# Reading an arginine-rich site with a nanobody

An arginine projects from a helix of the target and pairs with two aspartates of the binder. Other arginines flank it, next to a hydrophobic patch of phenylalanine, isoleucine and methionine. The target is an anti-sigma factor antagonist from Eubacteriales, possibly a single domain of it, and the binder is a nanobody. Every structure and binding outcome here comes from prediction, with nothing measured.

Target sequence: MNVTIEKCGDELIAALAGEIDHHNSKQIREAIDAELERGGYKLLTFDLESVSFMDSSGIGIVLGRYKVVSKRGGRLRIINANRRVERILRMAGIFSIAEYRQRRA

Starting nanobody: QVQLQESGGGLVQAGGSLRLSCKASGISVSTYDFTWYRQAPGKERELVALISDRGRIQTVDSVKGRFTISRDNVQNTVYLEMNNLKPEDTAVYYCNADDLDTRADYWGQGTQVTVSS

A model of the two together, with the target as the first chain:
């Protein structure tokens, strides 16, 4: 599956996998939104360790969930992106709204 | 041994087109991620377009619909086709090849693109 949801206190972790595009974006959005509707999260983390690529649909998942979480005073975090996905996120301006720890070579 | 040689830059009027080439030697364009960057005077270098080793493409929003990255495995060359050029596209354009597995990356020396109004 392209998304696994894990809860840890007030943190919601969405671990994404594969190439994130329009074929799988709806299921990913719905899974995250179902959990966000339960409320109470201060931090939404996208774990991208298993993601090989993201297109505009994938970027839209991140931006849309940022809007939901930030309206409730929460924060967005991205972890474990490889250098390809990091470049894609940077091209999309994601690091202006998300916490990220960039690994230096 | 590995070399990237950019060409195709120059002076063009707004609305015009250019095609940049990045010819690779010592590596195959089909096994590396290729990225075009650009840097205008007084600005930070920015990513423009990426083509992955499997041929997937991402392009920054400011040039989407106007710029197209592609590759030709026979000529061992990556291209950036630039249409409807604007003065704000003026920059030195750089080609980068990156191997995610070995963390090796390579850069060309850059080619100047100047768009006059």
């Amino acid at each position: 599956m392209n998304v696994t949801i894990e809860k840890c206190g007030d943190e919601l972790i969405a671990a994404l996998a594969g190439e994130i595009d329009h074929h799988n974006s709806k299921q990913i959005r719905e899974a995250i939104d179902a959990e966000l509707e339960r409320g109470g999260y201060k931090l939404l983390t996208f774990d991208l360790e298993s993601v090989s690529f993201m297109d505009s649909s994938g970027i839209g998942i991140v931006l849309g969930r940022y809007k939901v979480v930030s309206k409730r005073g929460g924060r967005l975090r991205i972890i474990n992106a490889n250098r390809r996905v990091e470049r894609i996120l940077r091209m999309a301006g994601i690091f202006s709204i998300a916490e990220y720890r960039q690994r230096r070579a | 041994q590995v070399q990237l040689q950019e060409s195709g830059g120059g002076l063009v009027q707004a609305g015009g087109s250019l095609r940049l080439s990045c010819k690779a030697s010592g590596i195959s364009v089909s096994t590396y991620d290729f990225t075009w960057y650009r840097q205008a005077p007084g600005k930070e270098r920015e990513l423009v377009a990426l083509i992955s080793d499997r041929g997937r493409i991402q392009t920054v929003d400011s040039v989407k619909g106007r710029f197209t990255i592609s590759r030709d495995n026979v000529q061992n060359t990556v291209y950036l086709e630039m249409n409807n050029l604007k003065p704000e596209d003026t920059a030195v354009y750089y080609c980068n090849a990156d191997d995610l597995d070995t963390r090796a990356d390579y850069w060309g020396q850059g080619t100047q693109v100047t768009v006059s109004s």

That central arginine is target Arg84, and its partners are binder Asp33 and Asp53. Numbering runs sequentially along each chain, without an antibody scheme. Each mutant is built on the best design so far, the incumbent, and compared with it.

## The arginine helix and its neighbors

D33Y replaces the CDR1 aspartate that forms a salt bridge with target Arg84. Predicted affinity decreases sharply. No reliable binding pose emerges, plausibly because a bulky, neutral ring cannot stand in for a compact counter-charge.

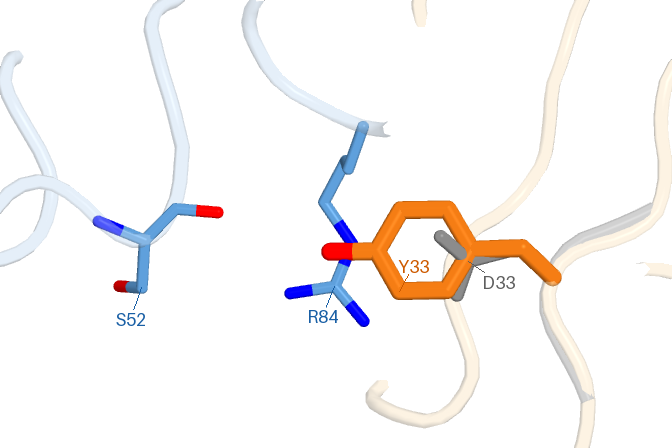
D33Y laid onto the earlier design's pose, with the old side chain gray, the new one orange and target Ser52 and Arg84 blue. These views use one predicted model apiece and draw its polar contacts as dashes; the text follows the consensus of the predictions, so the two can differ.

D99E lengthens a CDR3 residue whose backbone hydrogen-bonds to target Arg83. The mutant comes out ahead in the prediction and becomes the incumbent. The backbone bond persists, while binder Arg103 no longer lies against target Arg83, so relief of charge repulsion may explain the gain.

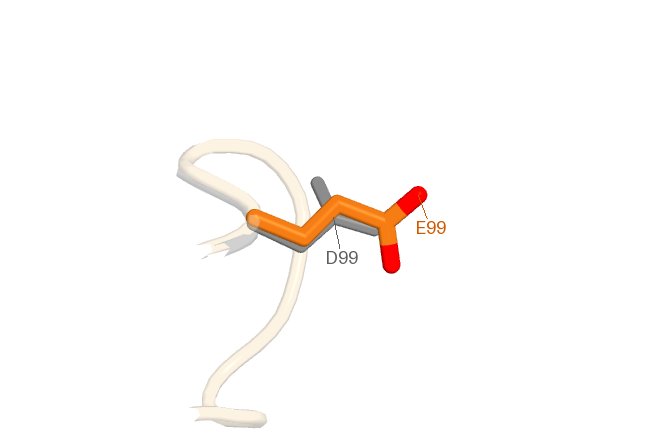
D99E, with no target residue near enough to be drawn.

S52T adds a methyl group to a CDR2 serine lying against target Phe53 and Arg84. Predicted affinity is essentially unchanged, and the serine stays. Threonine keeps both contacts, suggesting there is room for a small branch.

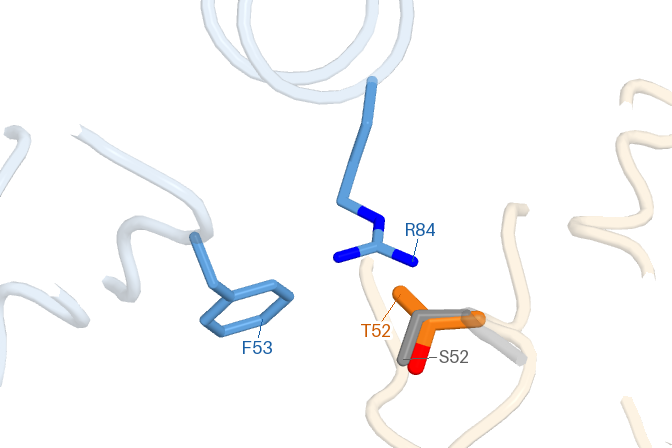
S52T with target Phe53 and Arg84.

N96W enlarges a CDR3 residue that only grazes target Arg87. This mutant underperforms in silico. The indole rests on Arg87, but binder Tyr37 loses its hydrogen bond to that arginine and binder Arg103 returns beside target Arg83. Those changes may outweigh the added packing.

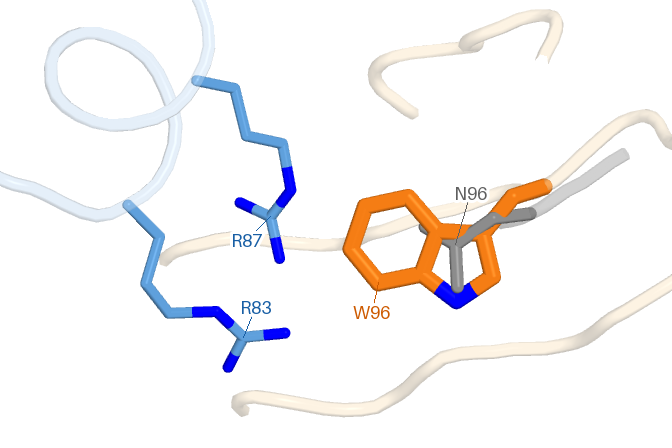
N96W with target Arg83 and Arg87.

L100D puts an acid in place of the CDR3 leucine that lies across target Arg83 and Arg84. The mutation is predicted to diminish binding. Aspartate touches Arg83 and hydrogen-bonds to its backbone, but forms no salt bridge and gives up Arg84. Binder Glu99 also loses its backbone bond. Leucine's nonpolar surface probably suits the arginines' hydrocarbon stems better.

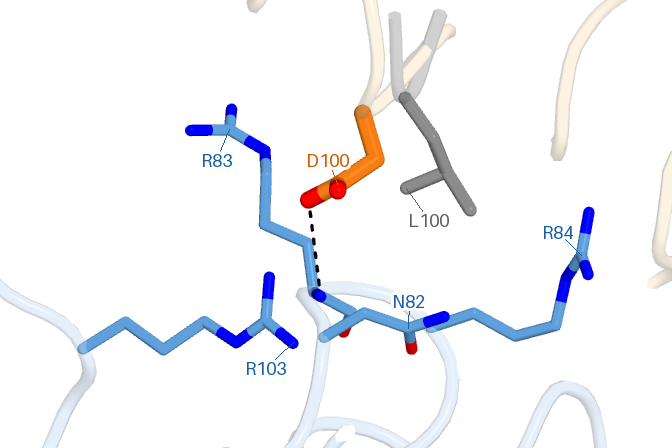
L100D with target Asn82, Arg83, Arg84 and Arg103.

L100V shortens the same leucine while keeping it hydrophobic. Predicted affinity decreases. Valine contacts target Asn82 and Arg84 but leaves Arg83, and the backbone bond from binder Glu99 again disappears, although binder Asp105 gains salt bridges to target Arg83 and Arg87. Leucine's shape seems to matter as well as its hydrophobicity.

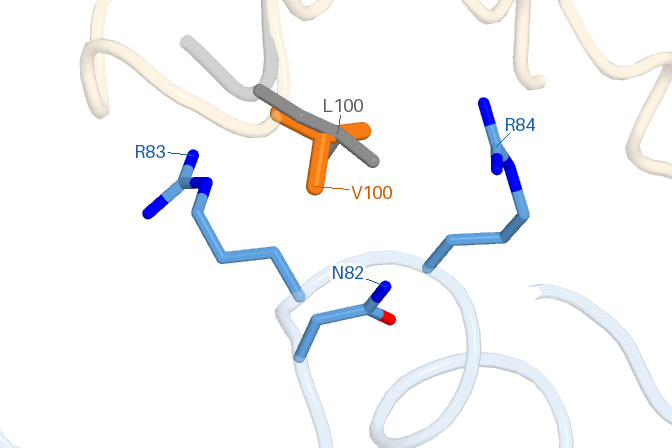
L100V with target Asn82, Arg83 and Arg84.

## CDR2 and the phenylalanine loop

R56Y removes a binder arginine that pairs with target Glu19 and leans on target Phe53. The prediction shows a tie, so the incumbent stays. Tyrosine covers target Phe53, Asp55 and Ile88, and binder Gln58 shifts its hydrogen bond from the backbone of target Met54 to that of Ile88. New packing may offset the lost salt bridge.

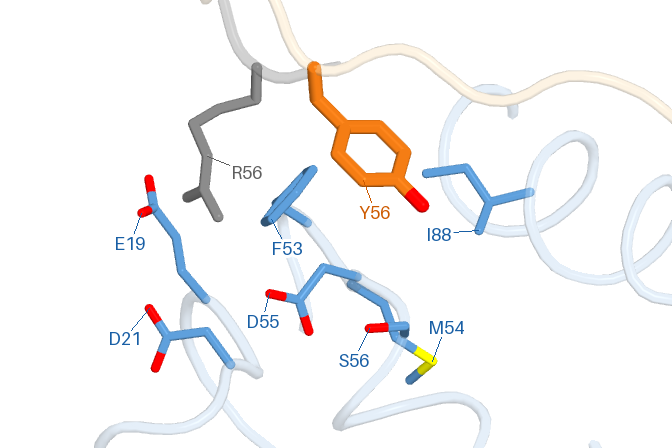
R56Y with target residues including Glu19, Phe53, Asp55 and Ile88.

S52E introduces a charge where the binder's serine meets target Phe53 and Arg84. The mutant falls far behind in the prediction. It has no dependable pose, perhaps because glutamate is too long for this spot and crowds the acids already serving Arg84.

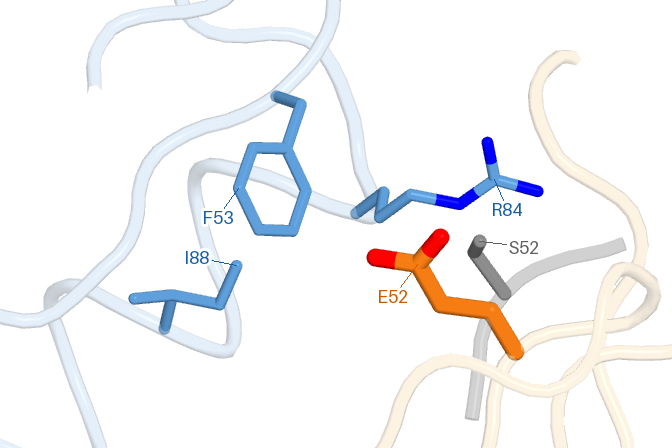
S52E with target Phe53, Arg84 and Ile88.

R56Q neutralizes the binder's partner for target Glu19 and Phe53. Predicted affinity holds level, and the arginine is retained. Glutamine hydrogen-bonds to Glu19 and still lies against Phe53. Together with the tyrosine result, this suggests that the salt bridge is dispensable.

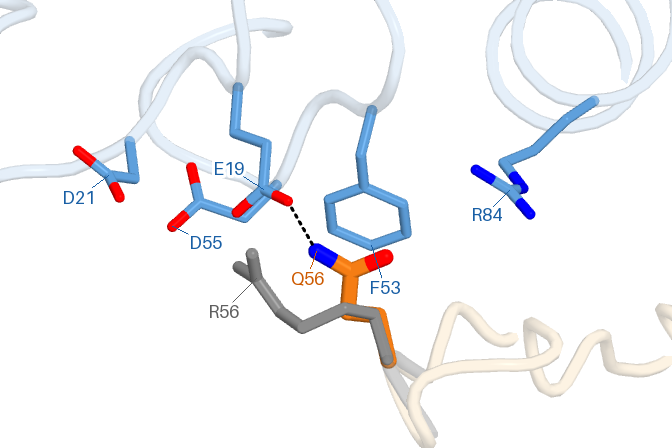
R56Q with target residues including Glu19 and Phe53.

S52A and R56Y together change both of these binder contacts with target Phe53, along with the serine's contact to target Arg84 and the arginine's to target Glu19. The pair performs on par with the incumbent in silico and is not kept. Alanine only brushes Arg84, while tyrosine again covers target Phe53, Asp55 and Ile88. Since R56Y alone also ties, the serine hydroxyl appears unnecessary here.

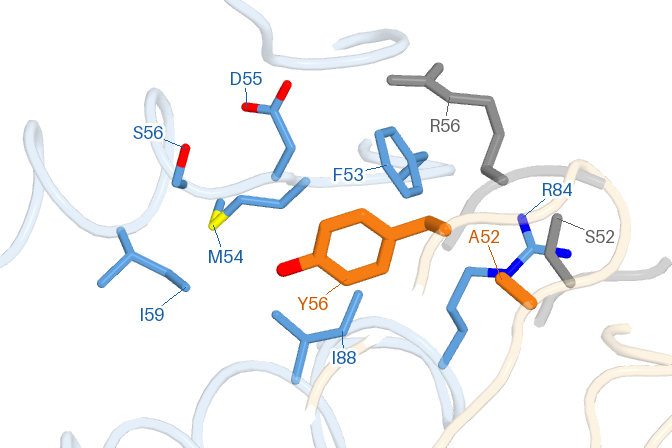
S52A and R56Y with target residues including Phe53, Asp55, Arg84 and Ile88.

## Around target Arg87 and Glu19

N96E places an acid at the binder position that skims target Arg87. Predicted affinity decreases. A salt bridge to Arg87 does form, but binder Tyr37 and Glu99 lose their hydrogen bonds to the target. Binder Asp98 already pairs with Arg87, so another acid may add little.

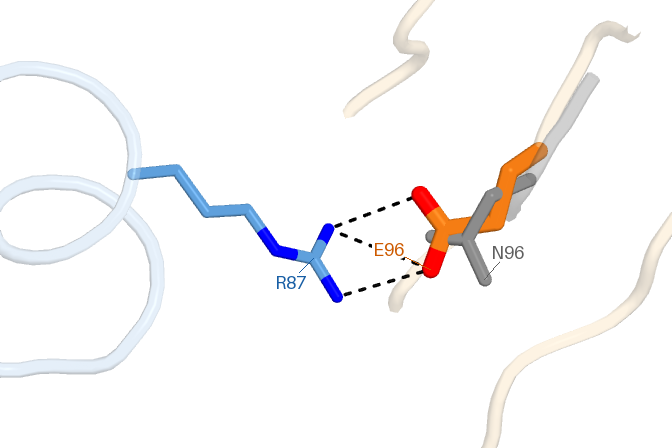
N96E with target Arg87.

R54V replaces a CDR2 arginine in only glancing contact with target Glu19. The prediction registers no real change, and the mutation is dropped. Valine makes no lasting target contact, consistent with a peripheral position.

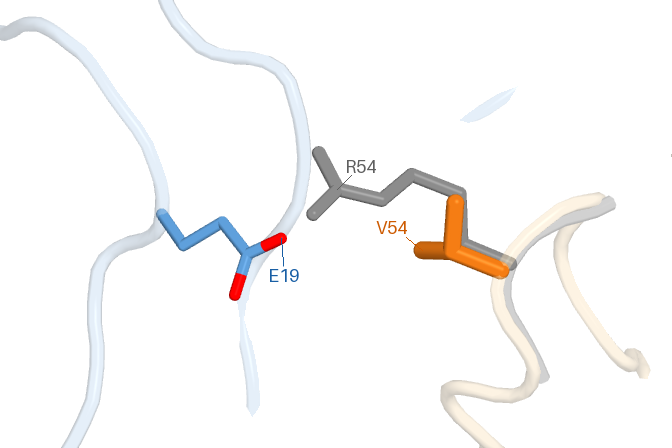
R54V with target Glu19.

L50F and L100Y turn two binder leucines aromatic: the first lies on target Arg87 and Met91, the second on target Arg83 and Arg84. The mutant underperforms badly in silico. No credible pose is found. Either ring might be too bulky, but their effects cannot be separated.

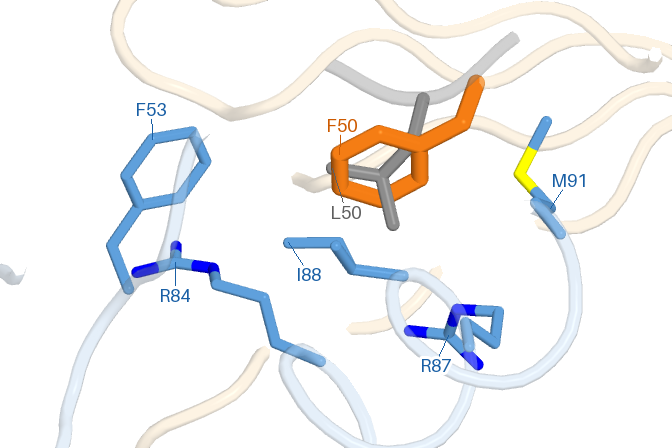
L50F with target residues including Arg87 and Met91.

N96D gives the binder asparagine at the edge of target Arg87 a charge with almost no change in shape. It comes out behind in the prediction. Both the new aspartate and binder Asp105 gain salt bridges to Arg87, and the Tyr37 bond survives, so the contacts do not explain the loss. Every replacement tried here engages Arg87 more closely, yet none is favored.

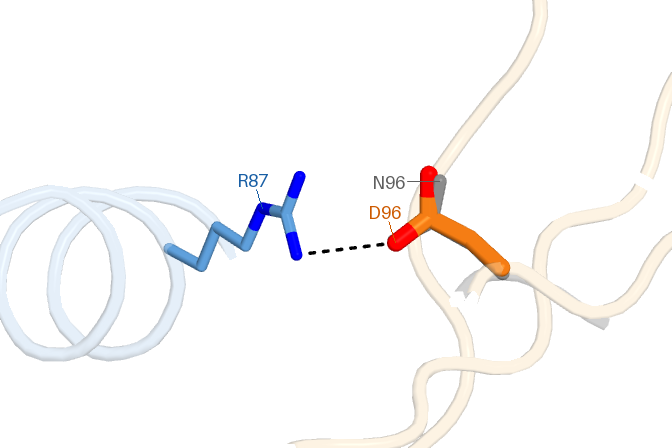
N96D with target Arg87.

## The hydrophobic patch and the surrounding loops

Q58Y replaces a CDR2 glutamine that hydrogen-bonds to the backbone of target Met54 and rests on target Ile88 and Met91. The mutation is predicted to boost binding and joins D99E in the incumbent. Tyrosine gives up the hydrogen bond but spreads over target Asp55, Ile59, Ile88 and Met91, and binder Val60 also meets Met91. A broad ring likely buries this largely nonpolar patch more effectively.

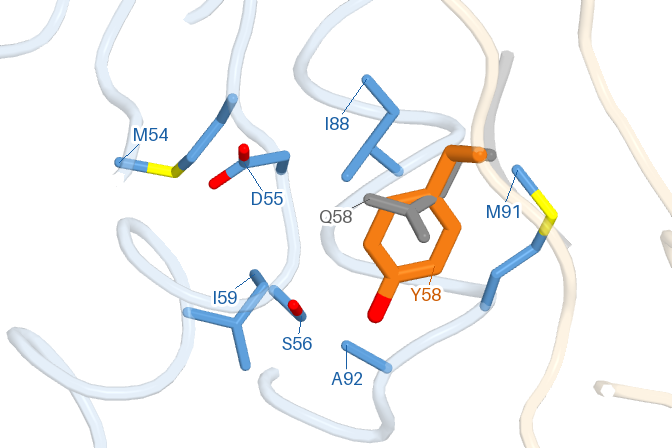
Q58Y with target residues including Met54, Asp55, Ile59, Ile88 and Met91.

S52T now returns on the Tyr58 background, again altering the serine against target Phe53 and Arg84. Predicted affinity decreases. Threonine keeps both contacts, but binder Leu50 loses touch with Arg84. A mutation that was neutral earlier can evidently carry a cost once its surroundings change.

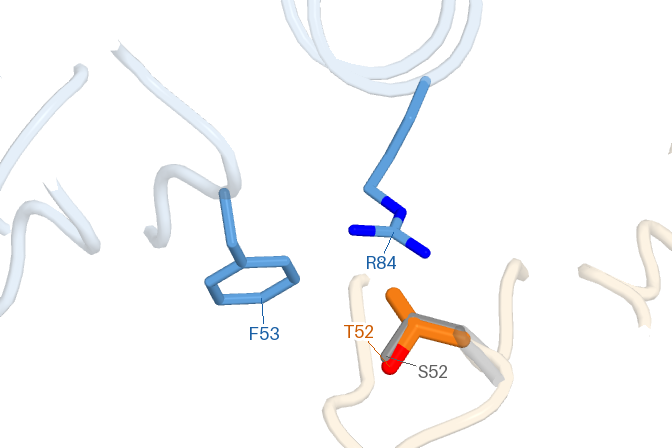
S52T on the Tyr58 background, with target Phe53 and Arg84.

S52T is next combined with D101K, which reverses the charge of a CDR3 aspartate that has no stable target contact. The mutant trails by a wide margin in the prediction. The contact changes match those of S52T alone, and the lysine stays clear of the target. The extra loss points to D101K, possibly through longer-range repulsion from the target's arginines.

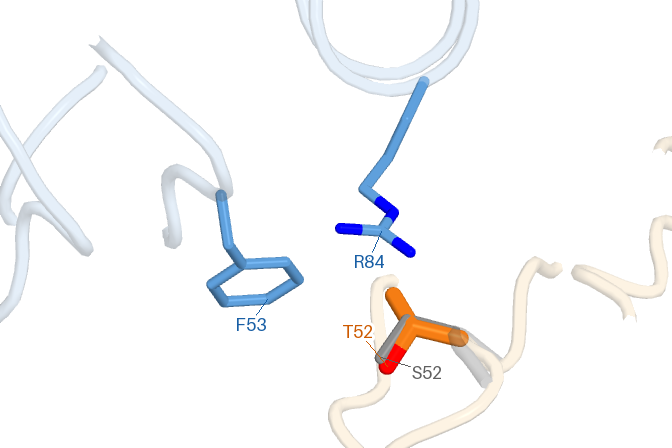
S52T in the mutant also carrying D101K, with target Phe53 and Arg84.

S52T is then paired with V29I, which enlarges a CDR1 valine that likewise makes no lasting target contact. This mutant outperforms the incumbent in silico, and both mutations are carried forward. Isoleucine also stays off the target, and threonine behaves as before. Because S52T alone loses on this background, V29I seems responsible, alone or in concert with it, though the contacts do not show how.

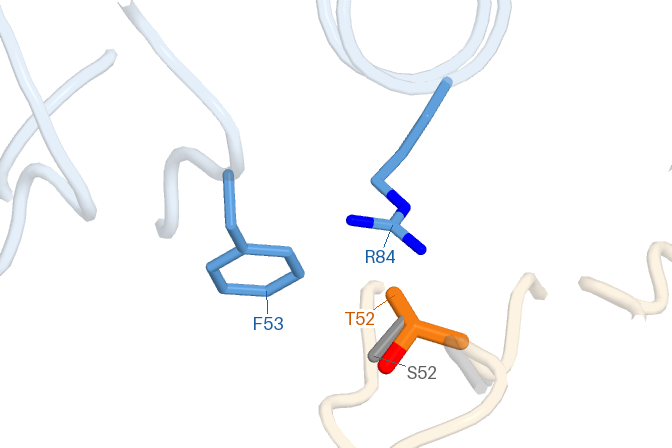
S52T in the mutant also carrying V29I, with target Phe53 and Arg84.

E99I and L100I alter two binder residues whose backbones now both hydrogen-bond to target Arg83, with the leucine also covering Arg83 and Arg84. Predicted affinity decreases steeply. Ile99 has no stable contact, and Ile100 touches target Asn82 and Arg84, much as valine did. Binder Arg54 gains a salt bridge to target Glu19, but both bonds to Arg83 are gone. Losing that anchor is a likely cause, though neither mutation is tested alone.

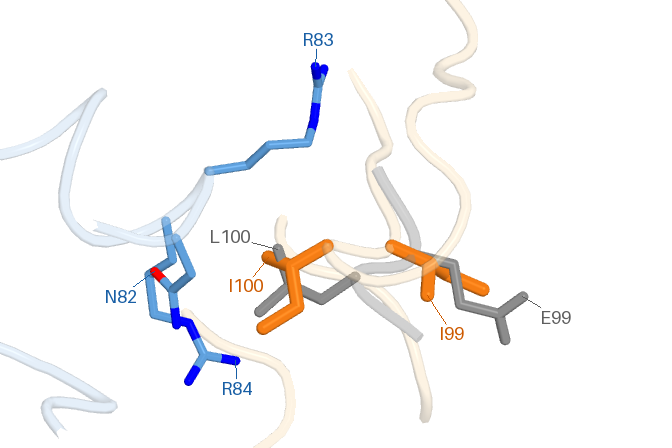
E99I and L100I with target Asn82, Arg83 and Arg84.

## What the target asks of a binder

The best design carries V29I, S52T, Q58Y and D99E. It comes out far ahead of the starting nanobody in the prediction, with a confidently modelled interface.

Final nanobody: QVQLQESGGGLVQAGGSLRLSCKASGISISTYDFTWYRQAPGKERELVALITDRGRIYTVDSVKGRFTISRDNVQNTVYLEMNNLKPEDTAVYYCNADELDTRADYWGQGTQVTVSS

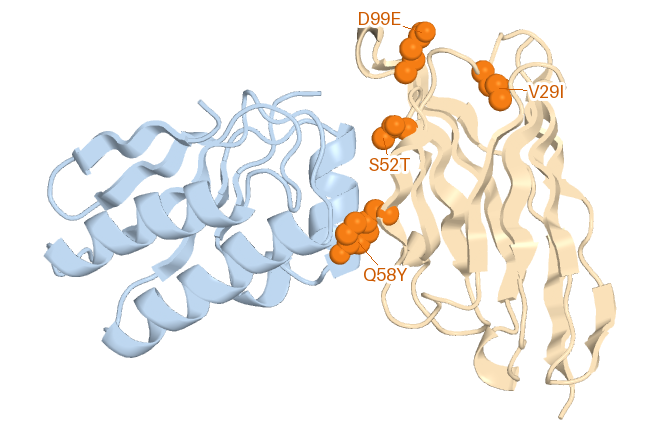
The final complex, with the target pale blue, the binder pale orange and side chains that differ from the start as orange spheres.

The predictions favor acids placed precisely against the target's arginines. Binder Asp33 and Asp53 hold Arg84, Asp98 bridges Arg83 and Arg87, and Asp105 and Tyr37 also engage Arg87. Of these binder residues, only Asp33 is tested by mutation. In CDR3, Glu99 and Leu100 are preferred, with their backbones bonded to target Arg83 and the leucine lying across the arginines.

On the hydrophobic side, the predictions favor tyrosine at binder position 58, covering target Ile59, Ile88 and Met91, with binder Leu47 and Leu50 also on Met91. Binder position 52 suits a small, uncharged residue, and Thr52 comes out ahead only alongside Ile29. Binder positions 54 and 56 appear tolerant.

The predictions disfavor tyrosine at binder position 33, acids at 52, 96 or 100, tryptophan at 96, valine at 100 and probably lysine at 101. They also disfavor the paired aromatics at 50 and 100 and the paired isoleucines at 99 and 100. Even on this positively charged surface, an extra salt bridge is no guarantee of higher predicted affinity.